# Reshaping an antibody against a YgiT-type zinc finger protein

A glutamate sits on a strand just past the target's last cysteine, offering a negative charge close to exposed backbone and aromatic side chains. The target is a YgiT-type zinc finger protein from a Candidatus Woesearchaeota archaeon, and the binder is an antibody Fv. All structures here are predicted, and each verdict on binding is computed from them rather than measured.

Target: MKKCYICGKGELKKKIIPYKLYGIEVGKYKGEKCTKCGEVFYSEEEVDRMTKRVKELGLWGLETKTKVTKVGNSLDIRINKKIVEFLNIKQGEEVTIYPESKGKLVITI

Starting antibody: VH: EVQLVESGGGVVQPGGSLRLSCVASGFHVRVYNMNWVRQAPGKGLEWVAFVRGIVNSKYYAESVRGRFTISRDDSKNTVFLQMDSLRPEDTAIYYCAKEAQESGPDSRGRLFLHWGQGTLVTVSS VL: QSALTQPASVSGSPGQSITISCTGTSSDIGSLKYVSWYRQHPGEAPKAIIFDVSKRPSGISNRFSGSKFGNTASLTISGLQAEDEADYYCAALGNNYEVLFGGGTKVTVL

Predicted structure:
């Protein structure tokens, strides 16, 4: 039984752990979870499989920057191709848009 | 055992460049959010930058955006901070910090659980 | 300027309780849902003492407690001891994945 590499006080227990990214379950991966601090440790092989699966799911490169542009008397935000494909957004589709805070805009599809 | 060892600090003139390294052991940097946090002499903490685990996306504080670049070399288990166009206000101890793993409803947000010892950067003429 | 406002200093006598406030002062700070607190002794790296408002990492004394009301988080140190003399920083999530620190509070044990 190995002690946790971070806190030194918990035991590392082998578990199958769901890994999620952007609310999507990427898969389930073998890890060692600390019984005390909750930190999880993965082998390099397992991380390689996570990375490969993230790319297969189209989750790589979704965090992008874009500029607000002006079209007539309105402002537009261009949604890049990867986000369109990931969310399956179609031309003409009605979405709900509202501010969640003064710094955060939410679009519900 | 988890360790973070920063290096690459030193004295540099304004407008100069430095590259900081953070060598990690006991975990894989490519899985965790890895951060640089700085502290000017006698001042408080300022978050500088992080690289997100797995997907490798990068984020910067406004004060350093366009001048600093965070990166990682997964084969060397090392995180870097390339600092260009340095200013006297960049003078600080620079810490490397590992976050708790970001996942699902059990995640702890962005918590800096493990810190290195820091490396001193002095920008003066 | 810091987006999180902390008092510059707080003092107390041994055995007393003290409270350090941390108030969001910017629209860029979202919910204080994930507020964390760090203690820093002179010459040392910071150490996490509270996360998710009120939870303690392993090894942190139950003399440290955290709470939140409205746009203000609070760190309480009960049974104040000489070793509690340090700088204390709150941290919260800003927009765009930023981490924002408060300006820090120097705690003095009288």

Numbering runs sequentially along each chain. Antibody residues carry VH or VL, and all others are the target's.

That glutamate, Glu39, initially forms a salt bridge with VH Lys98. CDR-H1 lies along the stretch from Val40 to Asp48, and CDR-H2 reaches Glu63. Each trial modifies the incumbent, the best design so far.

## Trial 1: VH G26I, G104P and L113D

With G26I, G104P and L113D together, computed binding goes up. In CDR-H1, VH Gly26 only brushes Tyr5 and Phe41, whereas isoleucine supplies a nonpolar side chain that rests against Tyr5. In CDR-H3, VH Pro104 grazes Pro18 and Lys20, and VH Asp113 brings a negative charge near Glu39, normally a liability. The new packing may outweigh that repulsion, but no swap is tested alone. All three are carried forward.

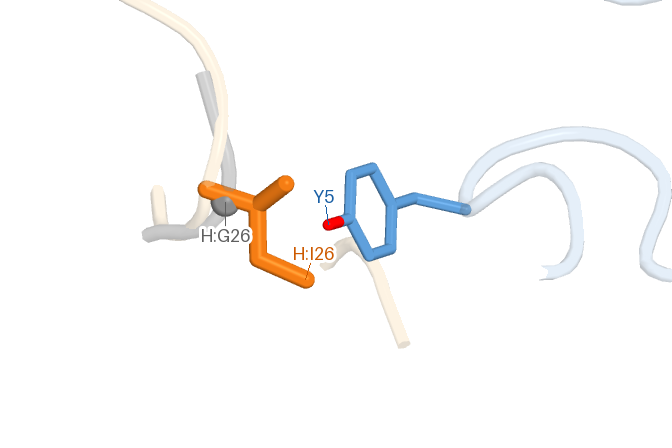
VH G26I beside Tyr5, with the old side chain gray, the new one orange and target residues blue. Only one of the repeated predictions is pictured each time, with dashes for its possible hydrogen bonds; only those that persist from model to model count as bonds in the text.

## Trial 2: VH F27Y and A100H

Adding F27Y and A100H sends computed binding up. VH Tyr27 keeps the phenylalanine's contact with Phe41 and also reaches Ile6. In CDR-H3, VH Ala100 hardly meets Glu39, but histidine lies against Cys37 and Glu39, hydrogen bonding to the former's backbone and the latter's side chain. A compact polar ring plausibly suits this edge, though the credit belongs to the pair. This design becomes the incumbent.

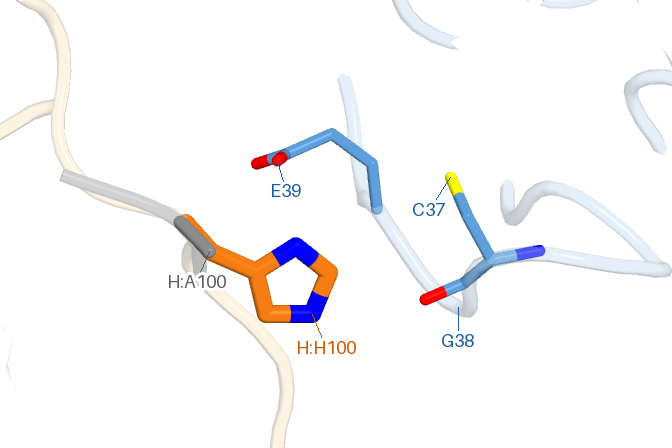
VH A100H with Cys37, Gly38 and Glu39.

## Trial 3: VH V31M, Y59H and E99N

Computed binding goes down with V31M, Y59H and E99N. VH Met31 retains the valine's packing on Tyr42 and Val47 and adds Met50. VH His59 still hydrogen bonds to Glu63, and VH position 99 remains marginal to Glu39. These contacts do not explain the decline, and the incumbent stays.

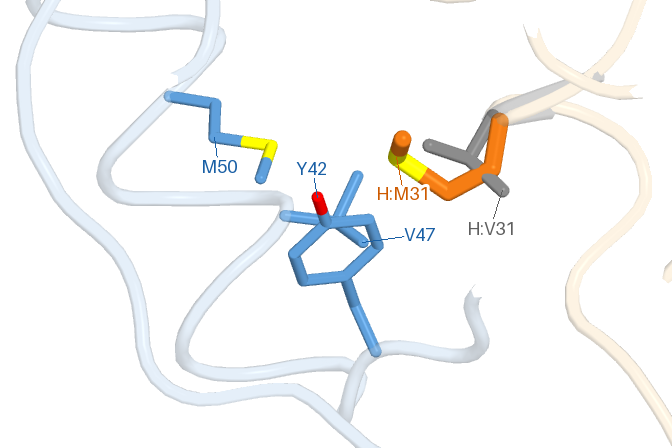
VH V31M with Tyr42, Val47 and Met50.

## Trial 4: VH Y59K and D113E

Y59K and D113E take computed binding sharply down. Lysine might seem a natural partner for Glu63, yet VH Lys59 finds no stable contact, and the tyrosine's hydrogen bond disappears. The longer VH Glu113 gives up the aspartate's contact with Ile6 and presses against the like-charged Glu39. VH His100 also stops packing on Cys37. Either swap could be costly, and neither is kept.

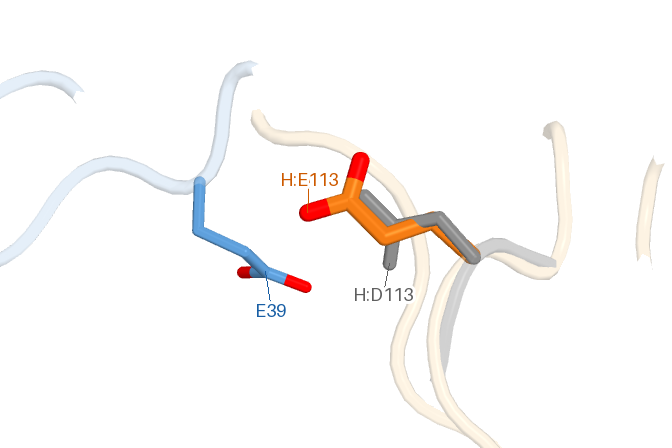
VH D113E near Glu39, with the old binder laid onto the new pose.

## Trial 5: VH S57M and VL S58N

For VH S57M with VL S58N, computed binding falls steeply. VH Met57 still touches Glu63 but lacks the hydroxyl that hydrogen bonds to it. In CDR-L2, VL Asn58 keeps Lys36 and trades Cys7 for Cys37, while VH His100 loses its hold on Cys37. The asparagine may be displacing that histidine. Both serines stay.

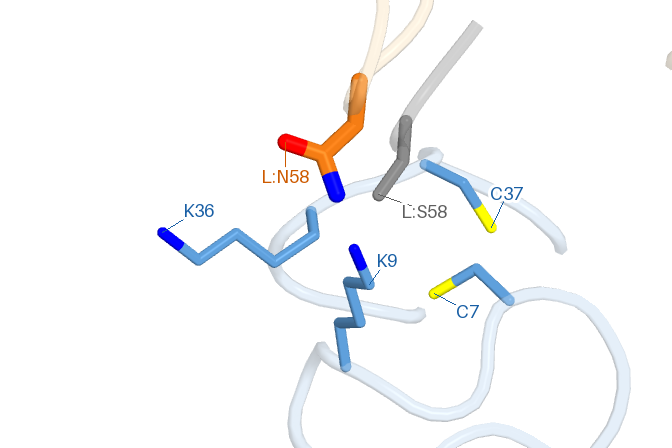
VL S58N with Cys7, Lys9, Lys36 and Cys37.

## Trial 6: VH H28L and E102Y

Combining H28L and E102Y drives computed binding far down. The model cannot place this variant reliably, so only the old contacts offer clues. VH His28 sits against Ser43 and Glu44 and hydrogen bonds to the Glu44 backbone, which a leucine side chain cannot do. VH Glu102 lies on Gly38, where tyrosine may be too bulky. The incumbent stands.

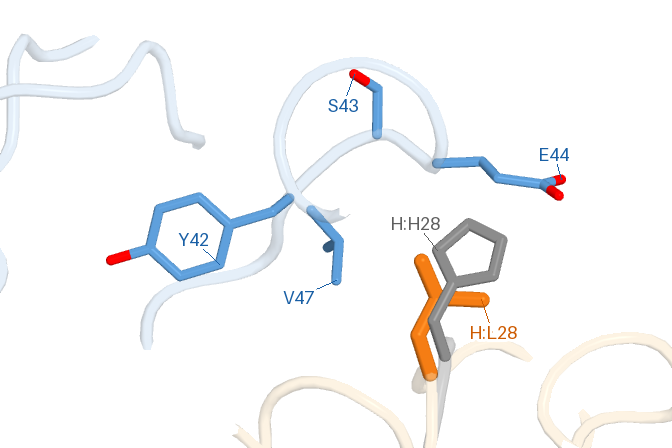
VH H28L laid onto the earlier design's pose, with Tyr42, Ser43, Glu44 and Val47.

## Trial 7: VH H28R and Y32H

The pair H28R and Y32H lowers computed binding. VH Arg28 replaces the histidine's packing and backbone bond with a salt bridge to Glu44, and VH Arg30 makes a similar exchange of backbone bond for salt bridge. The shorter VH His32 loses the tyrosine's hydrogen bond to the Val40 backbone. Exposed charge pairs apparently fail to repay those backbone bonds, and both swaps are dropped.

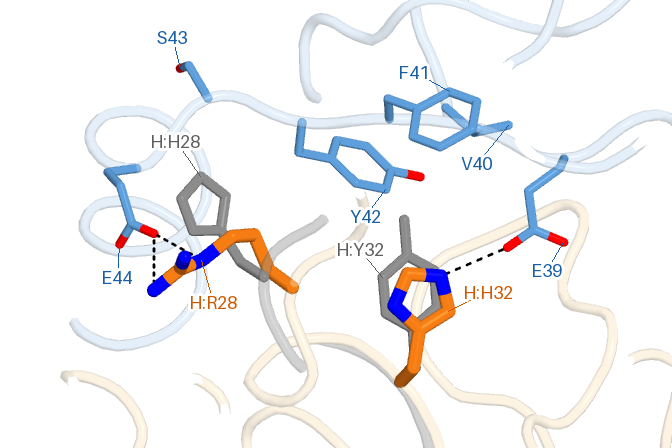
VH H28R and Y32H with the target stretch from Glu39 to Glu44.

## Trial 8: VH Y32H, H100Y and S103N

Under Y32H, H100Y and S103N, computed binding goes down. VH His32 again misses the Val40 backbone. VH Tyr100 preserves the bond to Cys37 but settles on Gly38, abandoning Glu39. VH Asn103, like the serine, only skims Pro18. The lost hydrogen bonds are plausible causes, and the incumbent is unchanged.

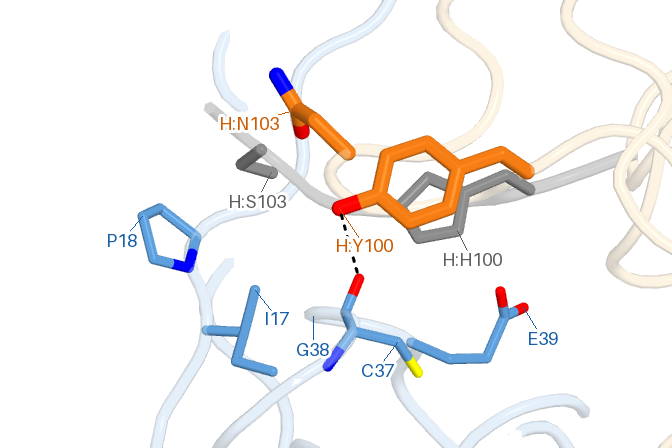
VH H100Y and S103N with Ile17, Pro18, Cys37, Gly38 and Glu39.

## Trial 9: VH H28S and V55I

H28S with V55I pulls computed binding far down. VH Ser28 scarcely reaches Glu44, and both it and VH Arg30 lack the incumbent's bonds to that residue's backbone. In CDR-H2, VH Val55 loosely neighbors Leu21, Tyr22 and Trp60, among others, while isoleucine packs firmly on Leu21. That added contact seems unable to offset the weakened CDR-H1, although the larger side chain could carry its own cost. Neither is retained.

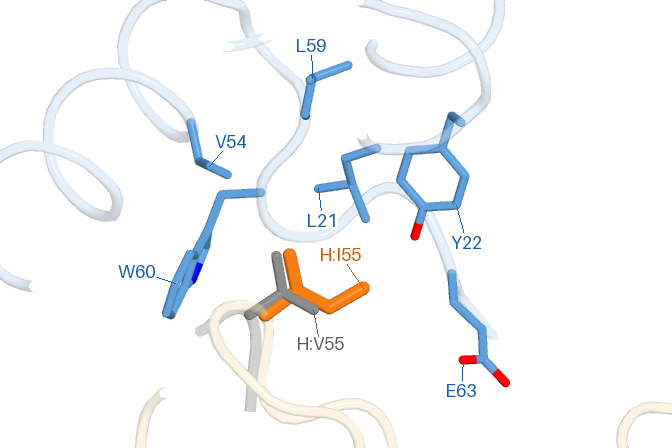
VH V55I with Leu21, Tyr22, Val54, Leu59, Trp60 and Glu63.

## Trial 10: VH R30E and V55Y

Computed binding drops heavily with R30E and V55Y. No dependable pose emerges. In the incumbent, VH Arg30 bonds to the Glu44 backbone, lies across Val47 and pairs with Asp48, so glutamate would put a negative charge among acids. Tyrosine may also overfill the space around VH Val55. The variant is set aside.

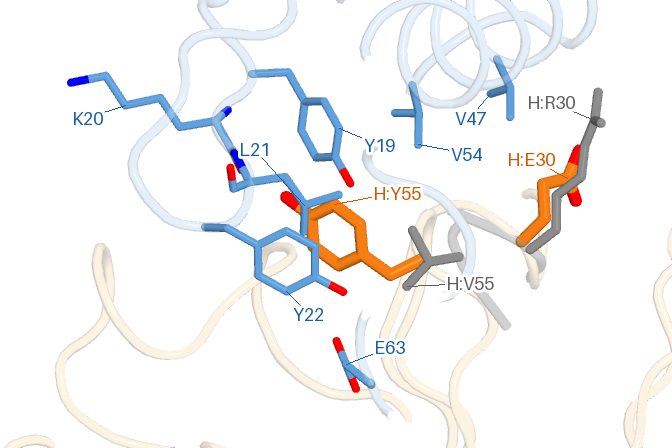
VH V55Y and R30E laid onto the earlier design's pose, with Tyr19, Lys20, Leu21, Tyr22, Val47, Val54 and Glu63.

## Trial 11: VH V31I and V55R

After V31I and V55R, computed binding is far lower. The pose is again uncertain. Isoleucine enlarges VH Val31, which already fits against Tyr42 and Val47, and arginine brings length and charge into the mostly nonpolar surroundings of VH Val55. Crowding is possible at either position, and both valines remain.

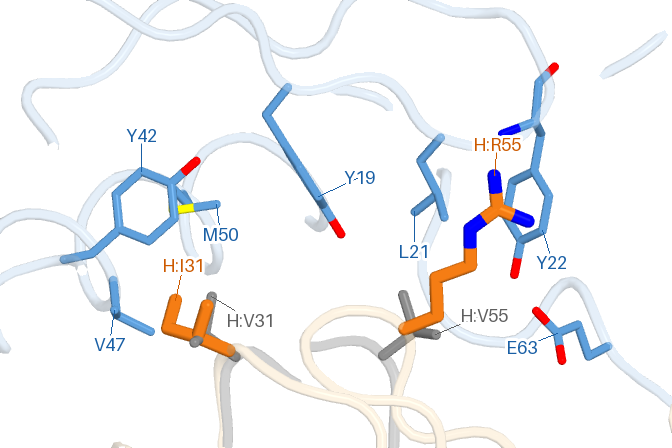
VH V55R and V31I laid onto the earlier design's pose, with Tyr19, Leu21, Tyr22, Tyr42, Val47, Met50 and Glu63.

## Trial 12: VH R52M and Q101R

R52M and Q101R send computed binding a long way down. Neutral VH Met52 forfeits the arginine's salt bridge to Glu63 and merely brushes Tyr22. VH Arg101 gains packing on Tyr19 and keeps its backbone bond to Glu39, but loses the one to Val40. Removing the positive partner of Glu63 is a likely cost, and the incumbent holds.

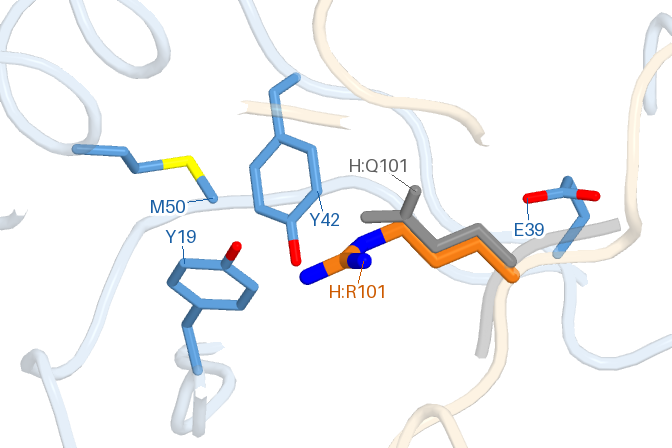
VH Q101R with Tyr19, Glu39, Tyr42 and Met50.

## Trial 13: VH R30Y and G53L

With R30Y and G53L, computed binding goes down by a wide margin. The model yields no trustworthy placement. Tyrosine cannot reproduce the salt bridge from VH Arg30 to Asp48. VH Gly53 passes lightly by Tyr19, and leucine there could crowd the target or distort CDR-H2. Neither swap is carried forward.

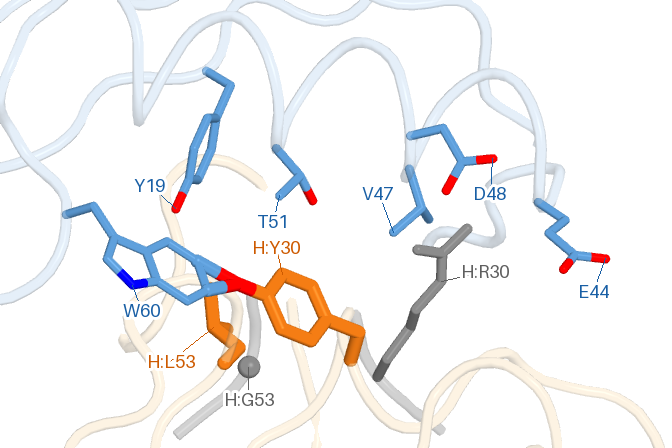
VH R30Y and G53L laid onto the earlier design's pose, with Tyr19, Glu44, Val47, Asp48, Thr51 and Trp60.

## Trial 14: VH R52K and S107D

R52K and S107D move computed binding up. VH Lys52 preserves the packing and salt bridge with Glu63 using a smaller charged group, and nearby VH Asn56 now meets Trp60. VH position 107 makes no lasting target contact before or after. VH Gln101 loses its backbone bond to Val40, so that bond appears dispensable. The contacts only partly explain the gain, and both swaps are kept.

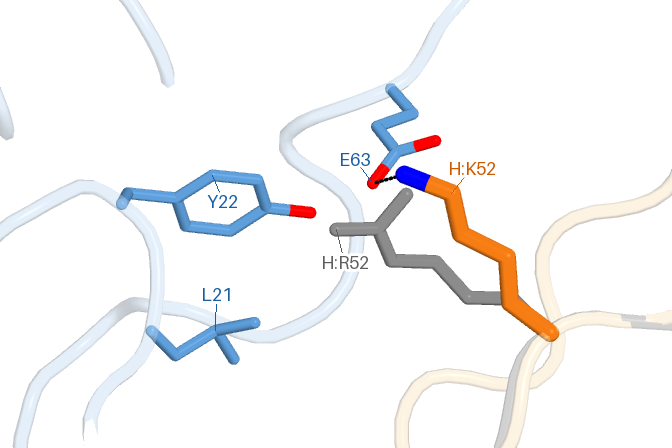
VH R52K with Leu21, Tyr22 and Glu63.

## The resulting design

The best design overall comes from trial 14 and carries VH G26I, F27Y, R52K, A100H, G104P, S107D and L113D. Its computed binding is far above the start, and its interface is predicted with confidence.

Final antibody: VH: EVQLVESGGGVVQPGGSLRLSCVASIYHVRVYNMNWVRQAPGKGLEWVAFVKGIVNSKYYAESVRGRFTISRDDSKNTVFLQMDSLRPEDTAIYYCAKEHQESPPDDRGRLFDHWGQGTLVTVSS VL: QSALTQPASVSGSPGQSITISCTGTSSDIGSLKYVSWYRQHPGEAPKAIIFDVSKRPSGISNRFSGSKFGNTASLTISGLQAEDEADYYCAALGNNYEVLFGGGTKVTVL

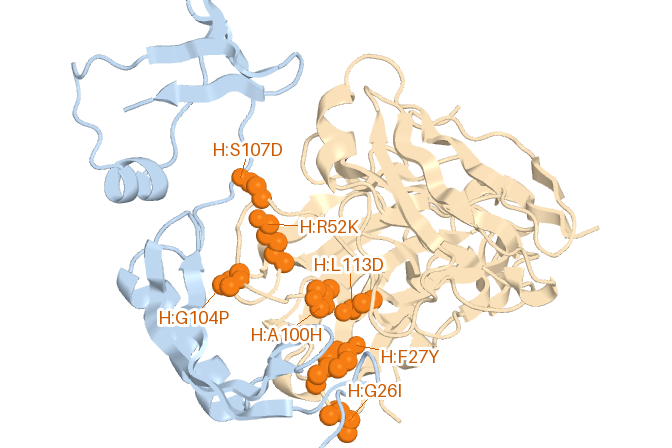
The final complex, with the target pale blue, the binder pale orange and side chains that differ from the start as orange spheres.

## What this target wants

The predictions favor a CDR-H1 that combines packing with hydrogen bonds to target backbone. VH Ile26 and Tyr27 cover Tyr5, Ile6 and Phe41, and VH Val31 fits against Tyr42 and Val47. VH His28 and Arg30 bond to the Glu44 backbone, and VH Tyr32 to that of Val40.

At the acidic residues, the models favor positive charges, often supported by hydrogen bond donors: VH Arg30 for Asp48, VH Lys98 and His100 for Glu39, and VH Lys52, Ser57 and Tyr59 for Glu63.

They argue against giving up these polar contacts for extra packing or charge, lengthening the acid at VH 113, or enlarging VH 31, 53 and 55 or VL 58. Because every swap comes with at least one other, these preferences remain inferences from combinations.